# Fitting an antibody around an arginine on a sigma-70 domain

An arginine projects from a helix at the heart of this site, with a tyrosine one turn away and a mix of greasy and charged side chains around it. The target is an RNA polymerase sigma-70 domain-containing protein from Bacillaceae, possibly just one domain of it, and the binder is an antibody Fv. Every structure and binding outcome here is computed; none is measured.

Target sequence: MQSLNYEDQALWARWKEWKDPAAGDDLMRRYMPLVTYHVGRISIGLPKSVHKEDLISLGMLGLYDALEKFDPGRDLKFDTYASFRIRGAIIDGLRKEDWLPRTSREKKKK

Starting antibody: VH: EVQLVQSGAEVKKPGESLRISCKGSGYTFTKYVISWVRQMPGKGLEWMGRISPKYSGTNYSPSFQGHVTLSADKSISTAYLQWSSLKASDTAIYYCARELDPYDDVLGSWGQGTLVTVSS VL: DIQMTQSPSSLSASVGDRVTITCRASQSVYRLLNWYQQKPGKAPKLLIYAADNLQSGVPSRFSGRLSGTDFTLTISSLQPEDFATYYCQQILDLPDTFGQGTKVEIK

Predicted starting complex, target first:
Amino acid sequence: MQSLNYEDQALWARWKEWKDPAAGDDLMRRYMPLVTYHVGRISIGLPKSVHKEDLISLGMLGLYDALEKFDPGRDLKFDTYASFRIRGAIIDGLRKEDWLPRTSREKKKK
Amino acid sequence: EVQLVQSGAEVKKPGESLRISCKGSGYTFTKYVISWVRQMPGKGLEWMGRISPKYSGTNYSPSFQGHVTLSADKSISTAYLQWSSLKASDTAIYYCARELDPYDDVLGSWGQGTLVTVSS
Amino acid sequence: DIQMTQSPSSLSASVGDRVTITCRASQSVYRLLNWYQQKPGKAPKLLIYAADNLQSGVPSRFSGRLSGTDFTLTISSLQPEDFATYYCQQILDLPDTFGQGTKVEIK
Repeated sequence: MQSLNYEDQALWARWKEWKDPAAGDDLMRRYMPLVTYHVGRISIGLPKSVHKEDLISLGMLGLYDALEKFDPGRDLKFDTYASFRIRGAIIDGLRKEDWLPRTSREKKKK
Repeated sequence: EVQLVQSGAEVKKPGESLRISCKGSGYTFTKYVISWVRQMPGKGLEWMGRISPKYSGTNYSPSFQGHVTLSADKSISTAYLQWSSLKASDTAIYYCARELDPYDDVLGSWGQGTLVTVSS
Repeated sequence: DIQMTQSPSSLSASVGDRVTITCRASQSVYRLLNWYQQKPGKAPKLLIYAADNLQSGVPSRFSGRLSGTDFTLTISSLQPEDFATYYCQQILDLPDTFGQGTKVEIK
């Protein structure tokens, strides 16, 4: 908690303690640039047929999941935790949609 | 033992074309992004752009968009920086650098640099 | 573009001094800031990534800290091999941008 500035601490308290939807929306908006960052890093290594809009949607689900599950009492910065959840959600979504190689579906095609 | 070995120094005239190279070894070339960084004489570092060799995805700094082209040849583990028409202001040292996988977005391994001198 | 304002541009220090270099981002870059060391005639070398993580092989006298948009690199006890130019780099938004550099010179 001491790693957050005053405005951040109040926003996180509203979200975690009171489940304030407006605080959740503000946190999503505040951390949305992390989603676009991770999408940009992942998308450069993918075929052009993979649309950034789909990756952004997956990343936003990861960010929301991070907001719900983050424990402010842990000794882990939210930026680090969120990045792990965002990246994981994008990668998992790519595998489920058969956009990455070496899946059971890929074996069947061969 | 990641190594990035760049092509040798170049002396050119304005209007000439040039392609310089960056050969990667000690790792799987297609798994890592290569960035290019310019350093003008006596100046700081400037990010020019990056390329993912697997599908040749690129991003360019707006300052270099349309002036340079990034490319890669996967078969020889080599990335390229190319100008179709050099300017005197292109006189600089050019570095290639490998970015780590998605969990490490840093320029962890650097080539030795290629000095490009463009003068009339 | 995100601007990185690095200060000071240069400093003189003696072996054993504590040295602090600051970068200020024009907007939040979260922890997406790296520090590099460059010696004359050499390529840059990564020191710190994600604001405060030491790269493998970097001595523990180097540390990073962030507060909002202000990032600091500290050398707790300057050594002869630390006389170099230091750069910060933000990687949140394209184009990546570097600070203008801080030259650490022997006093």

Numbering runs sequentially along each chain, rather than following an antibody scheme.

That arginine is the target's Arg41. Initially it forms salt bridges with heavy-chain Glu99 and Asp105 and sits close to the like charge of heavy-chain Arg50. The light chain covers the target's Pro33, Leu34 and Tyr37 and reaches toward Lys77 and Asp79. Each mutant is compared with the working design, the best one so far.

## Heavy-chain p.Glu99Pro + light-chain p.Tyr30Phe

What comes of a proline in CDR-H3 and one less hydroxyl in CDR-L1? Predicted binding is improved, and both changes are carried forward.

Heavy-chain Pro99 gives up the salt bridge to the target's Arg41 and makes no lasting contact, while heavy-chain Val33 picks up the target's Ile44. Light-chain Phe30 loses the hydrogen bond to the target's Arg30 backbone but keeps its ring against Tyr31, Pro33, Leu34 and Asp79. Those polar bonds seem dispensable. Proline may help shape the loop, though neither change can be credited alone.

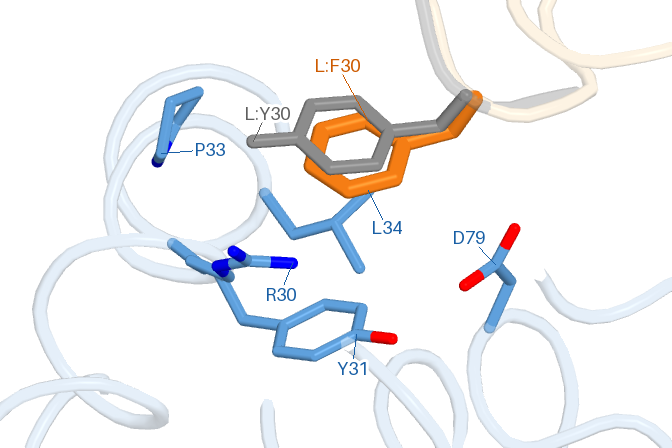
Light-chain p.Tyr30Phe, with the old side chain in gray, the new in orange, and target Arg30, Tyr31, Pro33, Leu34 and Asp79 in blue. In every panel, a dashed line is a polar contact in that particular model; only those that persist from model to model count as bonds in the text.

## Heavy-chain p.Arg50Tyr + light-chain p.Ser31 from Arg and Arg32 from Leu

How does the design respond to heavy-chain p.Arg50Tyr with light-chain p.Arg31Ser + p.Leu32Arg? The trio is predicted to strengthen binding and joins the working design.

Heavy-chain Tyr50, in CDR-H2, still lies against the target's Arg41 and Ile44, now without a positive charge. Light-chain Ser31 likewise removes a like charge beside the target's Lys77, and it hydrogen-bonds to Asp79. Light-chain Arg32 inherits leucine's contact with the target's Tyr37. Around Arg41, heavy-chain Pro102 and Asp104 gain backbone hydrogen bonds as light-chain Ile91 loses one, and heavy-chain Val33 moves over from Ile44. Relief of charge repulsion is a plausible reason for the gain.

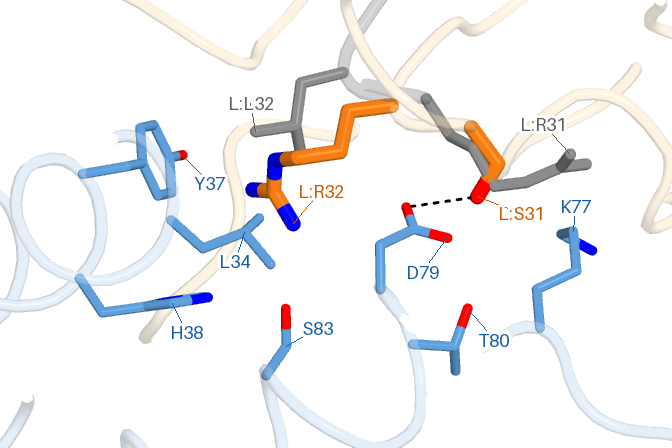
Light-chain p.Arg31Ser + p.Leu32Arg near target Tyr37, Lys77 and Asp79.

## Heavy-chain p.Tyr103His + p.Asp105Tyr

Can CDR-H3 take a smaller ring at one position and a new ring at another? The calculation strongly disfavors the pair.

No reliable complex emerges. In the working design, heavy-chain Tyr103 rests on the target's Ile42, Arg87 and Ile91, while Asp105 makes a salt bridge to Arg41 and a backbone hydrogen bond to Tyr37. Histidine offers less hydrophobic surface and tyrosine cannot replace the charge, so either loss could matter.

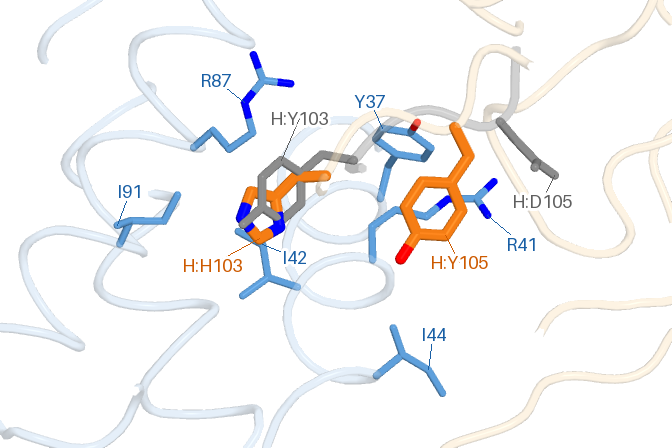
Heavy-chain p.Tyr103His + p.Asp105Tyr near target Tyr37, Arg41, Ile42, Arg87 and Ile91.

## Heavy-chain p.Tyr55Phe + light-chain p.Phe30Leu + p.Ile91Pro

What about three nonpolar replacements? They are predicted to weaken binding and are dropped.

Heavy-chain Phe55 preserves tyrosine's contacts with the target's Gly45, Leu46 and Pro47, and light-chain Pro91 only grazes Tyr37, as isoleucine did. Light-chain Leu30 keeps the target's Tyr31 and Leu34 but loses Asp79. Light-chain Arg32 trades Tyr37 for a hydrogen bond to the target's Ser83, while light-chain Leu92 gains Tyr37. A flat ring may fill position 30 better, although proline could also disturb CDR-L3.

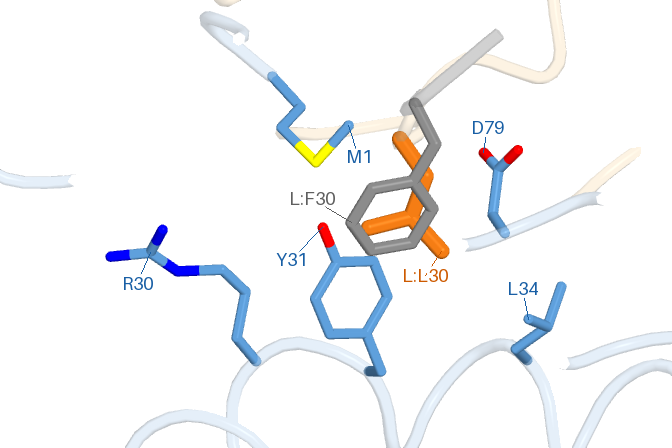
Light-chain p.Phe30Leu near target Tyr31, Leu34 and Asp79.

## Heavy-chain p.Val33Asp + p.Tyr55Arg

Is there room for new charges in CDR-H1 and CDR-H2? This mutant is predicted to be very harmful.

The model cannot place it with confidence. Aspartate might seem a natural partner for the target's Arg41, but it removes valine's nonpolar contact there and may be costly to bury. Heavy-chain Arg55, meanwhile, brings charge to where a ring lay along the target's uncharged Gly45, Leu46 and Pro47.

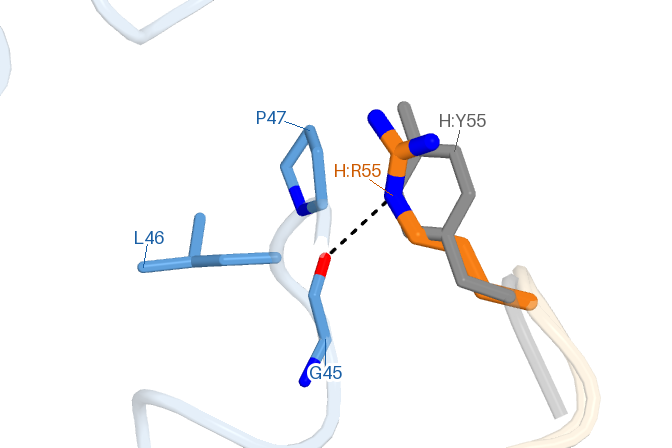
Heavy-chain p.Tyr55Arg near target Gly45, Leu46 and Pro47.

## Heavy-chain p.Val33Ala + light-chain p.Asp52Trp + p.Leu92Met

How does one smaller side chain fare alongside two longer ones? Predicted binding is sharply reduced.

Heavy-chain Ala33 merely brushes the target's Arg41 and Ile44. In CDR-L2, light-chain Trp52 touches the target's Lys77 but forfeits aspartate's salt bridge to it. Light-chain Met92 adds the target's Leu34 to the existing Pro33 contact, and heavy-chain Asp101 gains a salt bridge to Arg87. The looser fit at Arg41 and the lost pairing with Lys77 probably outweigh these additions.

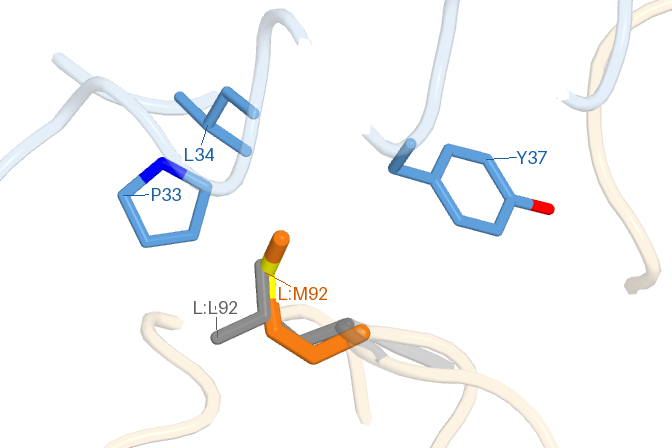
Light-chain p.Leu92Met near target Pro33, Leu34 and Tyr37.

## Heavy-chain p.Tyr50Arg + p.Ser52Tyr

What if CDR-H2 regains its arginine and acquires a ring nearby? The combination is predicted to be highly deleterious.

No trustworthy binding geometry is found. Heavy-chain Arg50 would again put a positive charge beside the target's Arg41, and Tyr52 may crowd the spot where serine meets Ile44. The starting antibody docked with Arg50, so that residue alone is unlikely to explain everything.

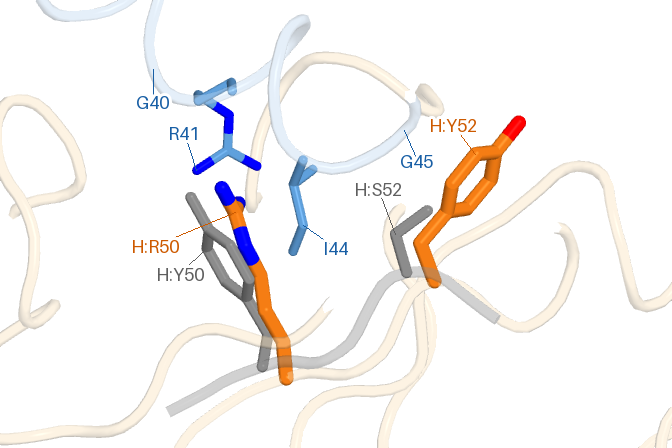
Heavy-chain p.Tyr50Arg + p.Ser52Tyr near target Arg41, Ile44 and Gly45.

## Heavy-chain p.Asp101Phe + light-chain p.Arg32Lys

Does an aromatic in CDR-H3 pay off alongside a conservative swap in CDR-L1? The mutant is disfavored by the calculation.

Heavy-chain Asp101 only skims the target's Arg41 and Arg87, and phenylalanine finds no stable partner. Light-chain Lys32 keeps the target's Tyr37 and adds a hydrogen bond to Ser83; heavy-chain Asp104 also gains one, to Tyr37. These contacts do not explain the decline, though losing an acid near arginines might.

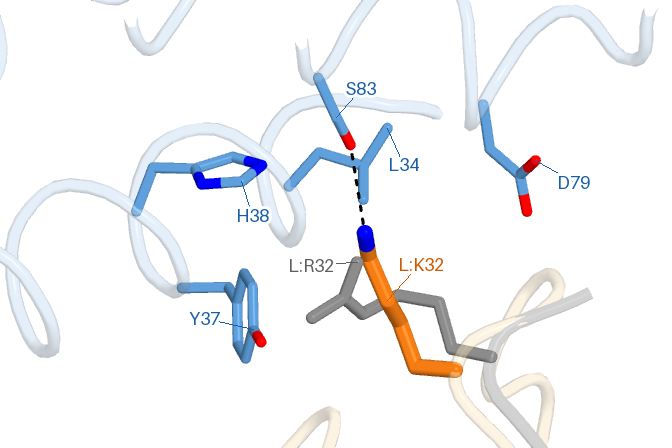
Light-chain p.Arg32Lys near target Tyr37, Asp79 and Ser83.

## Heavy-chain p.Pro102Trp

What does tryptophan do in the middle of CDR-H3? It is predicted to be beneficial, and the working design adopts it.

The backbone hydrogen bond to the target's Arg41 survives, and the indole now spreads over Ile42, Arg87 and Ile91. Heavy-chain Tyr103 cedes Ile42, and heavy-chain Asp104 settles against the target's Tyr37. As the only change, tryptophan earns the credit, probably because its broad face covers the isoleucines and the arginine's side chain, which proline left untouched.

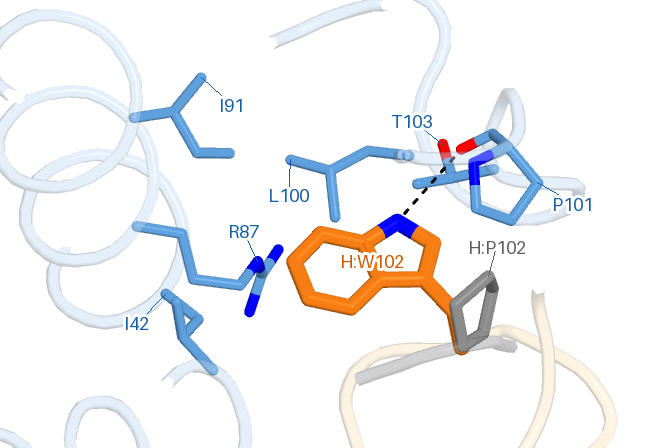
Heavy-chain p.Pro102Trp near target Ile42, Arg87 and Ile91.

## Heavy-chain p.Tyr50Trp + light-chain p.Ser31Arg + p.Arg32Phe

Would more bulk suit CDR-H2 and CDR-L1? Predicted binding falls steeply.

The docking becomes uncertain. Light-chain Arg31 would replace serine's hydrogen bonding to the target's Asp79 and restore the like charge near Lys77. Heavy-chain Trp50 could overfill the space by the target's Arg41 and Ile44, and light-chain Phe32 may be too rigid beside Tyr37. Their effects cannot be separated.

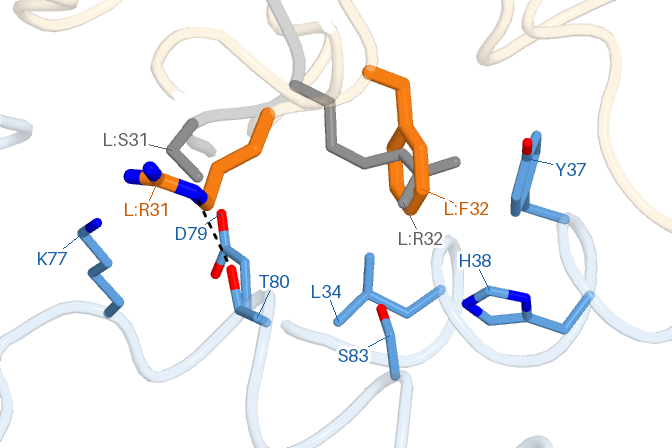
Light-chain p.Ser31Arg + p.Arg32Phe near target Tyr37, Lys77 and Asp79.

## Heavy-chain p.Tyr32Lys + p.Tyr55Leu + p.Tyr103Asp

Can the heavy chain spare three tyrosines? Replacing them is predicted to weaken binding greatly.

No convincing arrangement is found. Heavy-chain Tyr32 has no persistent target contact, but Tyr55 covers the target's Gly45 to Pro47 and Tyr103 leans on Arg87. Aspartate could in principle pair with that arginine, yet the ring surface lost at 55 or 103 may matter more.

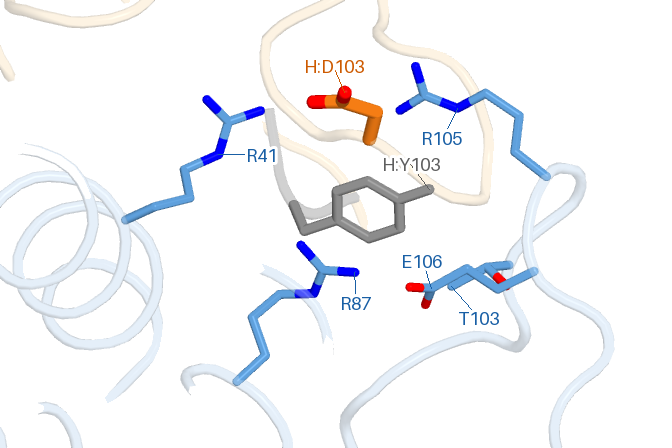
Heavy-chain p.Tyr103Asp, laid onto the working design's pose, near target Arg41 and Arg87.

## Heavy-chain p.Tyr50Arg + p.Tyr55Asn + p.Trp102Pro

What happens when two starting residues return with an asparagine? The set is predicted to be severely deleterious.

The antibody shifts on the target. Heavy-chain Arg50 again faces the like charge of the target's Arg41. Heavy-chain Asn55 hydrogen-bonds to the target's Ile44 backbone and keeps Gly45, but abandons Leu46 and Pro47. Heavy-chain Pro102 loses tryptophan's contacts, although Tyr103 takes over the target's Ile42 and Ile91. Heavy-chain Val33 and Asp104 also let go of Arg41. Repulsion and reduced aromatic coverage are both likely contributors.

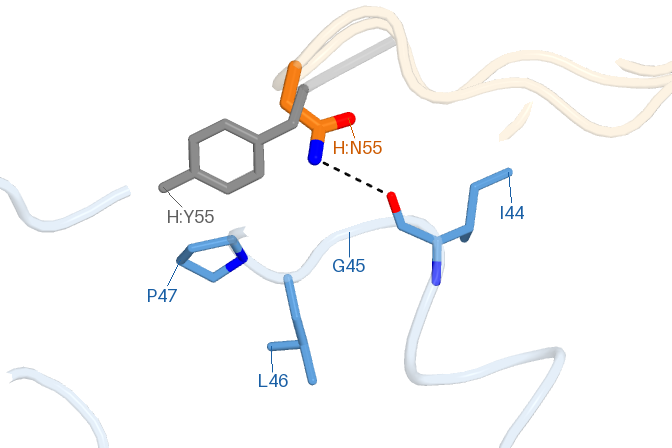
Heavy-chain p.Tyr55Asn near target Ile44, Gly45, Leu46 and Pro47.

## Heavy-chain p.Lys31Met

Does an uncharged side chain make a difference here in CDR-H1? It is predicted to be roughly neutral, so lysine stays.

Lysine has no consistent partner, whereas methionine reaches the target's Trp99 and Pro101, and heavy-chain Leu100 meets the target's Ser104. These contacts lie outside the main site and apparently add little.

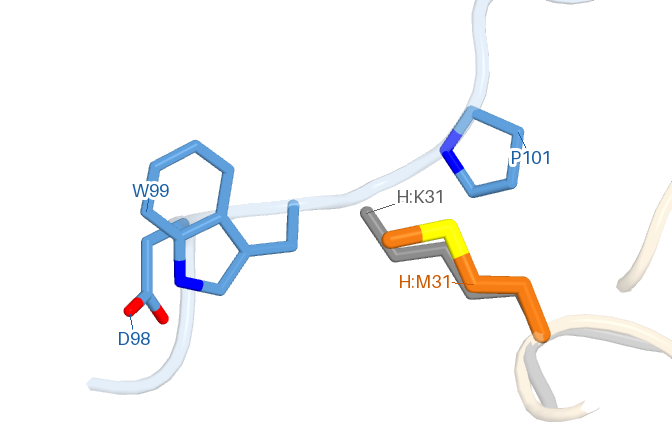
Heavy-chain p.Lys31Met near target Asp98, Trp99 and Pro101.

## Light-chain p.Tyr49Gly + p.Asp52Asn + p.Leu92Asp

How does a framework glycine fare with two CDR changes? The calculation disfavors this mutant by a wide margin.

Its position on the target is left unresolved. Light-chain Asn52 lacks the charge for a salt bridge with the target's Lys77, and Asp92 brings an acid to the nonpolar Pro33. Light-chain Tyr49 has no regular target contact, but glycine could deprive nearby loops of support.

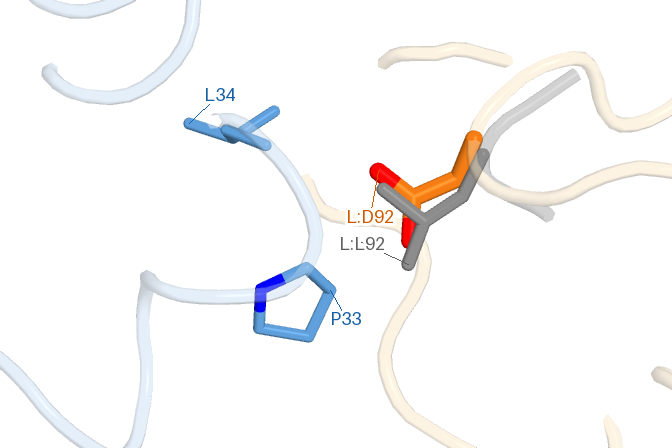
Light-chain p.Leu92Asp, laid onto the working design's pose, near target Pro33 and Leu34.

## Heavy-chain p.Tyr32Lys + light-chain p.Phe30Tyr + p.Tyr49Val

What follows from removing two tyrosines and restoring another? Predicted binding is much reduced.

No dependable complex forms, and direct contacts do not explain why. Light-chain Tyr30 fitted beside the target's Tyr31, Leu34 and Asp79 at the start, as phenylalanine does now. Neither removed tyrosine steadily touches the target, so they may instead brace the antibody's loops.

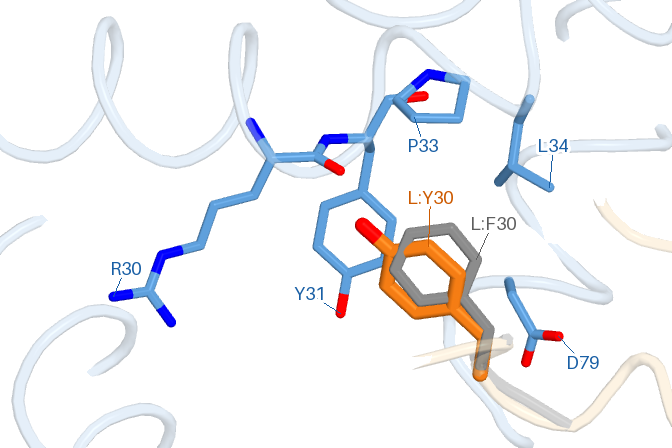
Light-chain p.Phe30Tyr, laid onto the working design's pose, near target Arg30, Tyr31, Leu34 and Asp79.

## What the target wants

The best design carries heavy-chain p.Arg50Tyr + p.Glu99Pro + p.Pro102Trp and light-chain p.Tyr30Phe + p.Arg31Ser + p.Leu32Arg. Its predicted binding is far better than the starting antibody's, and its interface is modelled with confidence.

Final antibody: VH: EVQLVQSGAEVKKPGESLRISCKGSGYTFTKYVISWVRQMPGKGLEWMGYISPKYSGTNYSPSFQGHVTLSADKSISTAYLQWSSLKASDTAIYYCARPLDWYDDVLGSWGQGTLVTVSS VL: DIQMTQSPSSLSASVGDRVTITCRASQSVFSRLNWYQQKPGKAPKLLIYAADNLQSGVPSRFSGRLSGTDFTLTISSLQPEDFATYYCQQILDLPDTFGQGTKVEIK

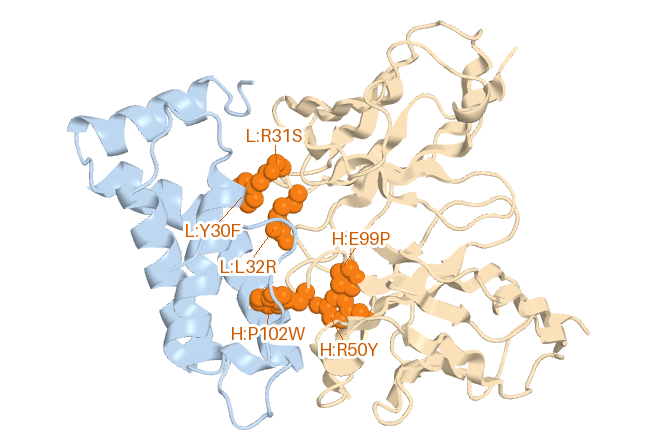
The final complex, with the target in pale blue, the antibody in pale orange and side chains that differ from the start as orange spheres.

The predictions favor surrounding the target's Arg41 with uncharged surface from heavy-chain Val33 and Tyr50, backbone hydrogen bonds from heavy-chain 102 and 104, and an acid at heavy-chain 105. They also favor rings on the flanks: heavy-chain Trp102, the best isolated gain, over Ile42, Arg87 and Ile91, heavy-chain Tyr103 on Arg87, and heavy-chain Tyr55 along Gly45 to Pro47.

On the light chain, the calculations prefer Phe30 against the target's Tyr31 and Leu34, a small polar Ser31 for Asp79, Arg32 along Tyr37, an acid at 52 for Lys77, and a nonpolar residue at 92 for Pro33.

They argue against positive charges facing the target's Arg41 or Lys77, new charges on its nonpolar patches, bulk at heavy-chain 52, and stripping out tyrosines just because they miss the target. Most of these preferences come from grouped changes, so they are less certain for any single position.